# Designing a nanobody against a bacterial flavodoxin-like domain

The target is a bacterial flavodoxin-like domain-containing protein.

Target sequence: MSKALIVFATRSGQTERIAELIAEGLRMTGMEVDIKNASTIKDPAELNGYDAYLFGSATYHGEMMPSMKQLLFLAEKADLEGKCGGSFGSYGWSGEAPPRIFDTMKNIYKMKMGGDCLRLKTVSLEGGTQMAQGYGKEIGKLAA

Starting nanobody, numbered sequentially rather than by an antibody scheme: EVQLVESGGGLVQAGGSLRLSCVASGITISNNILAWYRQPPGNERDWVATIGTKKITYADSVKGRFTVSRDNAKNTLYLQMNSLEPEDTATYYCWDLRREIWGQGTLVTVSS

The two are predicted to dock like this:
Amino acid sequence: MSKALIVFATRSGQTERIAELIAEGLRMTGMEVDIKNASTIKDPAELNGYDAYLFGSATYHGEMMPSMKQLLFLAEKADLEGKCGGSFGSYGWSGEAPPRIFDTMKNIYKMKMGGDCLRLKTVSLEGGTQMAQGYGKEIGKLAA
Amino acid sequence: EVQLVESGGGLVQAGGSLRLSCVASGITISNNILAWYRQPPGNERDWVATIGTKKITYADSVKGRFTVSRDNAKNTLYLQMNSLEPEDTATYYCWDLRREIWGQGTLVTVSS
């Protein structure tokens, strides 16, 4: 069975909720899904062994969360090349974190990226359920 | 304080070569992941190459023509650019992944 890893960094819990909805979408495609907080990952080896990866961060003062910056440093040392990838996050203003994560996964790790990154504004979270689940389905189909 | 300072840009004819340098201070380049990006006039920054802890990777558009290397003793990242084309005209930046900092950039102009 194919496996996906979702790693999130959140300030208010909103990005964690997006991660949960993406996981539902991935499971609908038949994938097993692990969800982890970026702050709990200490070793690159913890990132190995999945077919698809989604990394998500809230944007705070125009930057991604520090724990996601550290995760991206660790992830360069993991075996991610050629694996399916996506990025996501919540934001209230500009939303720089998801596109920066997407670029890193695509260009530095050389992952096979699904579509575009997922950005959800906090004020539209109800409309975001279908978007987040749909993103999970998109990545799950890419990994099949 | 962490700083990245690029140099070596200039005007060169198509088919020519240039070597760019990025001198780092406040970080040790041997323990960090560094990249070259470029920004063509009027366009967004594009990724060029990365030197990581495990491997060196290149954008398809420069593969085989550009080479990234580092000199740990001088704390300097290099970009050797060969077989330059007019499409390589851009301001070239070095970038540190861990701190997400940029240098000031160095302009490369390739004339036909």
């Amino acid at each position: 069975m194919s496996k996906a890893l979702i790693v999130f960094a959140t300030r208010s819990g909103q990005t964690e909720r997006i991660a949960e909805l993406i996981a539902e979408g991935l499971r609908m495609t038949g994938m097993e899904v692990d969800i982890k907080n970026a702050s709990t990952i200490k070793d690159p080896a913890e990132l190995n062994g999945y077919d698809a990866y989604l990394f998500g961060s809230a944007t705070y003062h125009g930057e991604m969360m520090p724990s996601m910056k550290q995760l991206l440093f660790l992830a360069e040392k993991a075996d991610l090349e050629g694996k399916c990838g996506g990025s996501f996050g919540s934001y209230g203003w500009s939303g720089e974190a998801p596109p920066r994560i997407f670029d890193t996964m695509k260009n530095i790790y050389k992952m096979k990226m699904g579509g575009d990154c997922l950005r959800l504004k906090t004020v539209s979270l109800e409309g975001g359920t279908q978007m987040a689940q749909g993103y999970g389905k998109e990545i799950g189909k890419l990994a099949a | 304080e962490v700083q990245l300072v690029e140099s070596g840009g200039g005007l060169v004819q198509a088919g020519g070569s240039l070597r760019l340098s990025c001198v780092a201070s406040g970080i040790t380049i041997s323990n960090n992941i560094l990249a070259w990006y470029r920004q063509p006039p009027g366009n967004e920054r594009d990724w060029v190459a990365t030197i990581g802890t495990k491997k060196i990777t290149y954008a398809d558009s420069v593969k085989g023509r550009f080479t990234v290397s580092r000199d740990n003793a001088k704390n300097t990242l290099y970009l050797q650019m060969n077989s330059l084309e007019p499409e390589d005209t851009a301001t070239y930046y070095c970038w540190d992944l861990r701190r997400e900092i940029w240098g000031q950039g160095t302009l490369v102009t390739v004339s036909s």

The structures and binding effects described here, however plausible, are computed predictions and not measurements.

## Step 1

Problem: Does L97Y, in the binder's CDR3, weaken or strengthen predicted binding?

Solution: It weakens it. Binder Leu97 rests against target Leu72, whereas the tyrosine variant cannot be placed reliably on the target. The larger, more polar ring may fit this hydrophobic spot poorly. The starting design remains the template, the best design so far, on which each replacement is made.

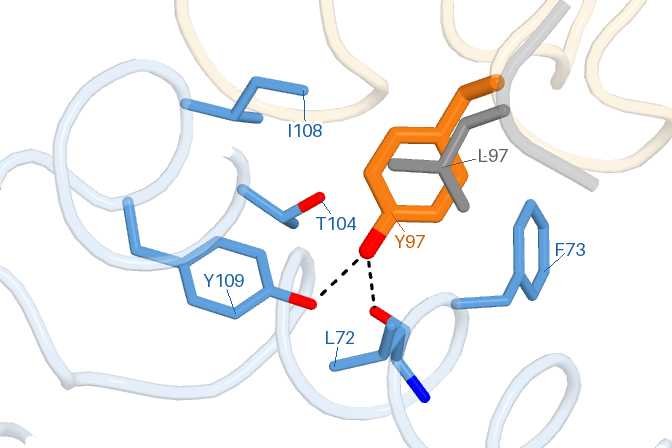
L97Y, with the old side chain gray, the new one orange, and target Leu72, Phe73, Thr104, Ile108 and Tyr109 blue. The close-ups each come from a single predicted structure, whose polar contacts are dashed; the text follows the consensus of the predictions, so the two can differ.

## Step 2

Problem: What is the predicted binding outcome of T53V in CDR2?

Solution: A reduction. Binder Thr53 hydrogen-bonds to target Glu76 through both backbone and side chain. Valine has a similar shape but no hydroxyl, which may explain why no dependable complex emerges.

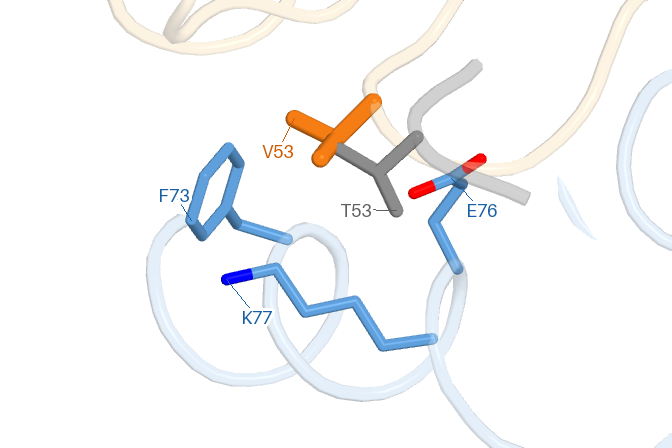
T53V beside target Phe73, Glu76 and Lys77.

## Step 3

Problem: Would the W95E variant outcompete the template for the target?

Solution: No, it is predicted to lose. Trp95, in the binder's CDR3, lies against target Ile108, and the variant has no clear binding position. A charged glutamate is probably a poor substitute for a broad ring beside a hydrophobic residue.

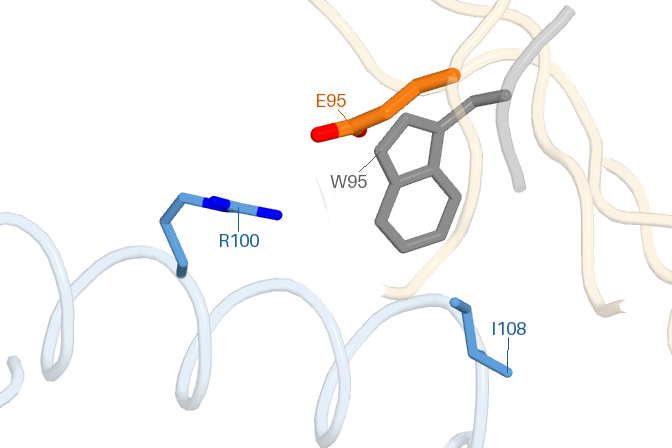
W95E with target Arg100 and Ile108.

## Step 4

Problem: Up, down or flat: predicted binding after R99K in CDR3?

Solution: Down. Binder Arg99 has no consistent partner on the target, yet with lysine the binder's placement becomes uncertain. The contacts do not explain this.

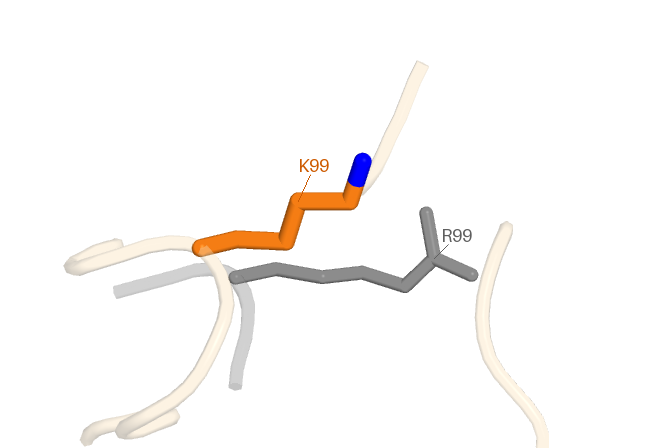
R99K, with no target residue near enough to draw.

## Step 5

Problem: In which direction do Y58R and L97I together push predicted binding?

Solution: Downward. Binder Tyr58, in CDR2, only grazes target Lys110, while binder Leu97 meets target Leu72. The variant finds no convincing fit. Added positive charge near the lysine or isoleucine's different branching could be responsible.

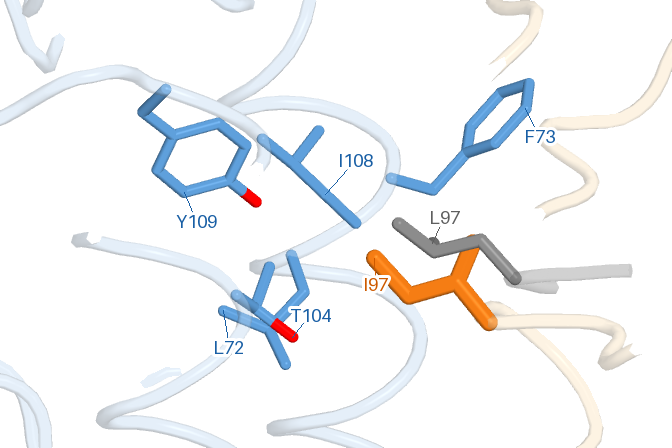
L97I among target Leu72, Phe73, Thr104, Ile108 and Tyr109.

## Step 6

Problem: Do K54A and K55R, both in CDR2, weaken or strengthen predicted binding?

Solution: They strengthen it greatly, and this variant becomes the template. Binder Lys54 leans on target Lys77 and hydrogen-bonds to the backbone of target Ala78. Alanine instead sits against target Glu76 and forms a backbone hydrogen bond to it.

Binder Arg55 keeps the lysine's salt bridge to target Glu81. It adds hydrogen bonds involving its own backbone and those of target Glu76 and Ala78, and it packs against target Glu76 and Ile108. Elsewhere, binder Ile33 reaches target Ile108, and binder Arg98 gains a backbone hydrogen bond to target Lys69. Less favorably, binder Tyr37 loses its hydrogen bond to target Asp103, and binder Glu100 nears the like-charged target Glu63.

Arginine's flat, donor-rich tip plausibly suits the backbone carbonyls where the target helix gives way to a loop, but neither replacement can be credited alone.

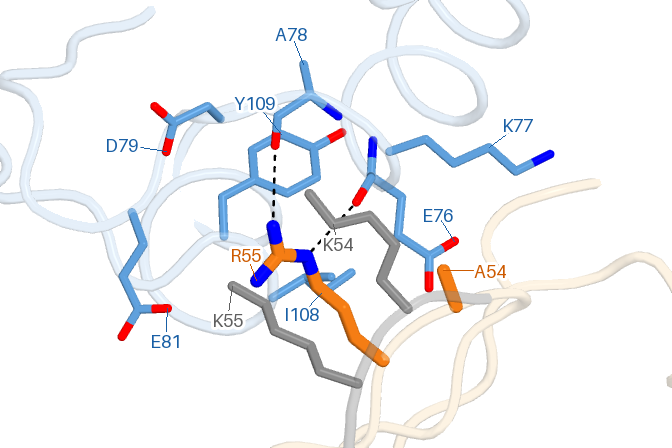
K54A and K55R with target residues including Glu76, Lys77, Ala78, Glu81 and Ile108.

## Step 7

Problem: What is the predicted binding outcome of T50L with R98Q?

Solution: A large reduction. In the template, binder Thr50 in CDR2 touches target Ile108, and binder Arg98 lies along target Phe73 while its backbone bonds to target Lys69. The variant yields no trustworthy complex. Leucine may crowd its site, or glutamine may cover the aromatic ring less well.

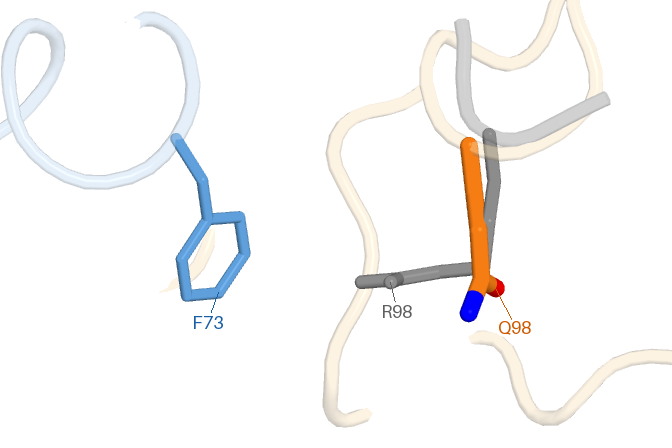
R98Q beside target Phe73.

## Step 8

Problem: Would a variant with G52H and E100M outcompete the template?

Solution: No, it is predicted to lose heavily. Binder Gly52 scarcely reaches target Glu76, whereas histidine hydrogen-bonds to it and touches target Ile108. In CDR3, binder Glu100 forms salt bridges with target Lys69 and Arg100 and a hydrogen bond to the backbone of target Met64. Methionine offers only packing, against target Met64, Lys69 and Leu72.

Binder Tyr37 recovers target Asp103, but binder Thr53 loses its bonds to target Glu76, and binder Ile33 leaves target Ile108. The lost polar contacts probably outweigh the gains.

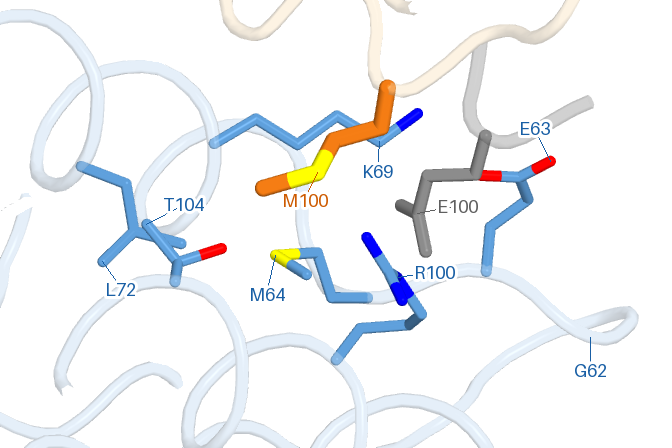
E100M with target residues including Glu63, Met64, Lys69, Leu72 and Arg100.

## Step 9

Problem: Up, down or flat: predicted binding after N32S and T53I?

Solution: Down. Binder position 32, in CDR1, skims target Phe73 either way. Binder Ile53 gains packing against target Phe73 and Lys77 and keeps the backbone bond to target Glu76, but loses the side-chain bond. Binder Arg55, Leu97 and Arg98 also shed contacts. Together with Step 2, this suggests that the hydroxyl matters, though N32S may contribute.

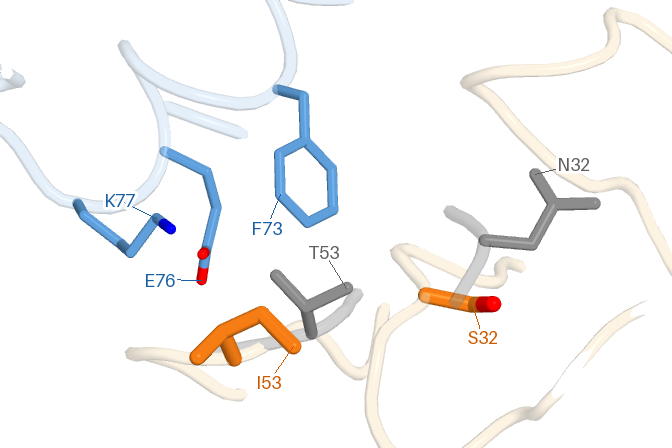
T53I and N32S near target Phe73, Glu76 and Lys77.

## Step 10

Problem: In which direction does Y58R alone push predicted binding?

Solution: Downward. Binder position 58 keeps its backbone hydrogen bond to target Lys110, but binder Arg55 slips off target Ile108. Positive charge near the lysine may be unwelcome, although the contacts show no direct repulsion.

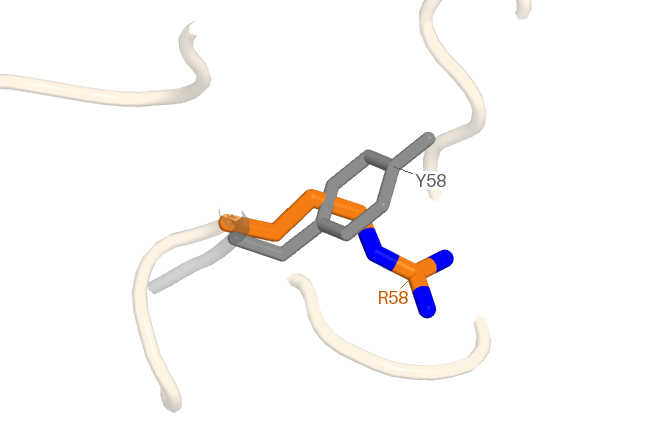
Y58R, with no target residue close enough to show.

## Step 11

Problem: Do L97I and E100H weaken or strengthen predicted binding?

Solution: They weaken it sharply, leaving no reliable bound arrangement. In the template, binder Leu97 nestles among target Met64, Leu72 and Phe73, where isoleucine may fit less well. Histidine also lacks the negative charge that binder Glu100 offers target Lys69 and Arg100.

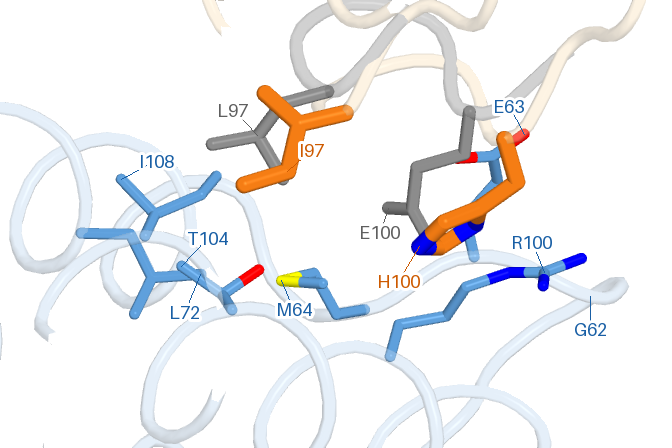
E100H and L97I with target residues including Met64, Leu72 and Arg100.

## Step 12

Problem: What is the predicted binding outcome of G52F with E100R?

Solution: A large reduction, with no well-defined complex. Arginine at binder position 100 reverses the charge facing target Lys69 and Arg100, probably turning attraction into repulsion. Phenylalanine in place of binder Gly52 may also crowd CDR2 near target Glu76.

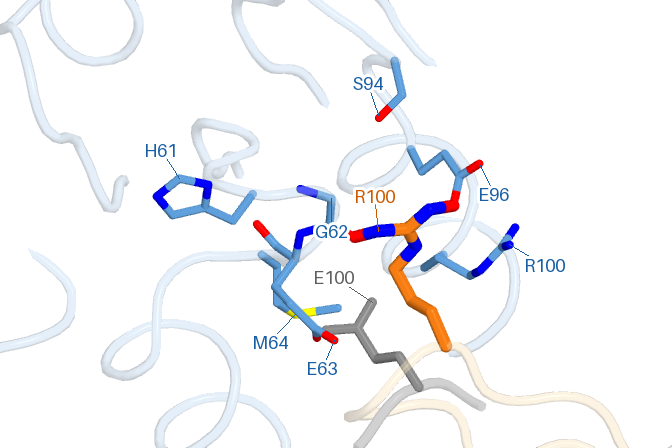
E100R with target residues including Glu63, Met64, Glu96 and Arg100.

## Step 13

Problem: Would a variant with A54K and Y58L outcompete the template?

Solution: No, it is predicted to fall far behind. Binder Lys54 keeps the backbone bond to target Glu76 but shifts its packing to target Lys77 and bonds to that residue's backbone. Binder Leu58 lacks the backbone bond to target Lys110, and binder Arg55 loses part of its hold on target Glu76. New hydrogen bonds to target Asp103 and Gln70 apparently cannot compensate. A small residue at 54 may help seat its neighbor, but Y58L prevents a firm conclusion.

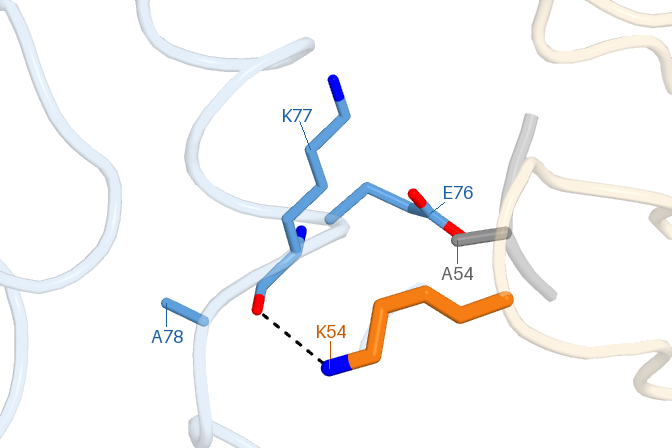
A54K beside target Glu76, Lys77 and Ala78.

## Step 14

Problem: Up, down or flat: predicted binding after L34V in CDR1?

Solution: Up, and this variant becomes the template. Neither leucine nor valine at binder position 34 holds a contact with the target, so the contacts offer no explanation. An indirect effect on how the binder's loops sit is possible.

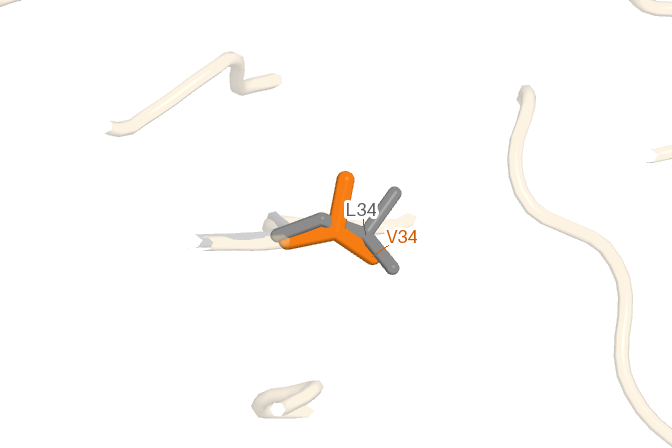
L34V, with no target residue within drawing range.

## Step 15

Problem: In which direction does T57D in CDR2 push predicted binding?

Solution: Downward. Binder Thr57 hydrogen-bonds to the backbone of target Asn107 and touches target Ile108 and Lys110. Aspartate retains only the Lys110 contact, without forming a salt bridge. Binder Arg55 also loses its bonds to the target backbone and its packing against Ile108. Threonine's donor hydroxyl and methyl group seem to suit this site better than a charge.

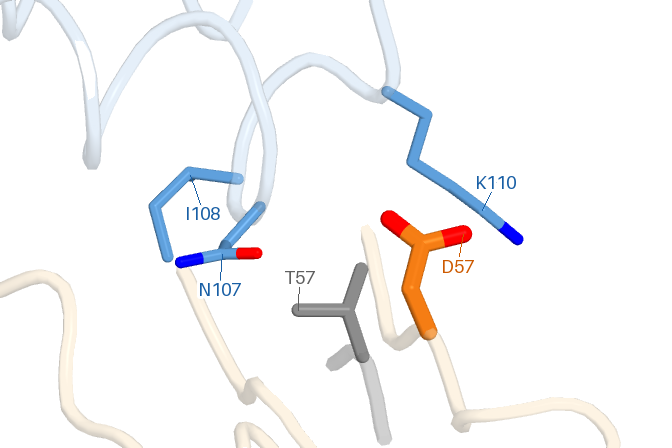
T57D with target Asn107, Ile108 and Lys110.

## Step 16

Problem: Do R98F and R99I weaken or strengthen predicted binding?

Solution: They weaken it greatly. Binder Phe98 preserves the backbone bond to target Lys69, but packs against that lysine instead of target Phe73. Binder position 99 stays marginal to the interface. Losing the Phe73 contact or two positive charges may matter, though these modest contact changes hardly explain so large a drop.

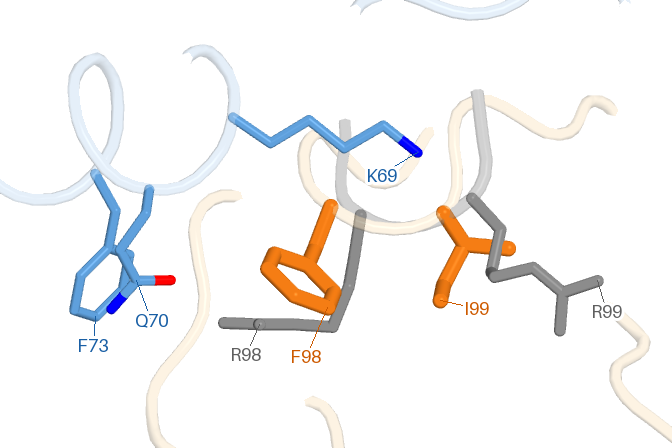
R98F and R99I near target Lys69, Gln70 and Phe73.

## Step 17

Problem: What is the predicted binding outcome of R99K on the current template?

Solution: No meaningful shift, so the template stays. Arginine and lysine both merely brush target Glu63 and Lys69. The same replacement is unfavorable in Step 4, suggesting that its effect depends on the surrounding design.

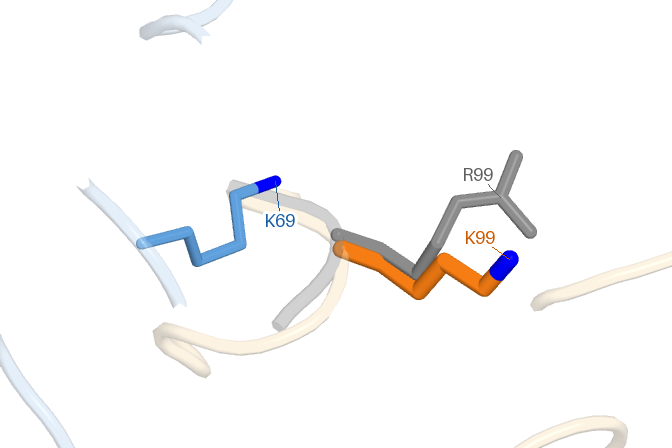
R99K beside target Lys69.

## The final design

The best design carries L34V, K54A and K55R. It is predicted to bind far better than the start, with moderate confidence in the modelled interface.

Final sequence: EVQLVESGGGLVQAGGSLRLSCVASGITISNNIVAWYRQPPGNERDWVATIGTARITYADSVKGRFTVSRDNAKNTLYLQMNSLEPEDTATYYCWDLRREIWGQGTLVTVSS

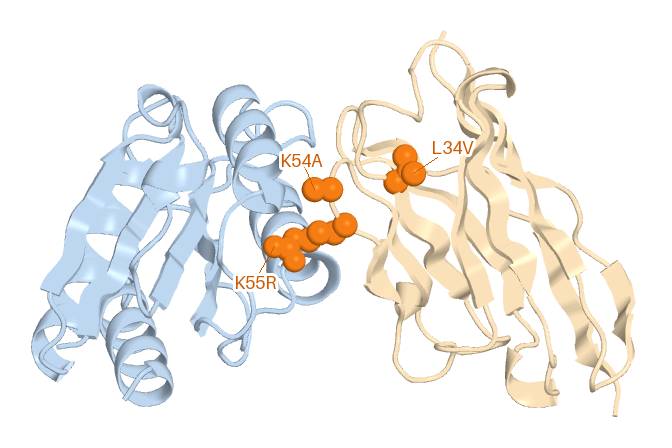
The final complex, with the target pale blue, the binder pale orange and the changed side chains as orange spheres.

## What this target wants from a binder

The predictions favor a CDR2 rich in hydrogen bonds around target Glu76. That means a hydroxyl at binder position 53, and alanine at 54 paired with an arginine at 55 that reaches target Glu81 and the nearby backbone. Binder Thr57 and Tyr58 extend the bonding to target Asn107 and Lys110.

They also favor covering target Leu72, Phe73 and Ile108 with the nonpolar surfaces of binder Ile33, Thr50, Leu97 and Arg98, and keeping an acid at binder position 100 opposite target Lys69 and Arg100. In the binder, tryptophan is preferred over glutamate at 95, and valine over leucine at 34.

The predictions disfavor nonpolar replacements at binder position 53, aspartate at 57, arginine at 58 and tyrosine at 97. On evidence from paired replacements only, they also argue against bulk at 52, isoleucine at 97, and giving up binder Arg98 or Glu100.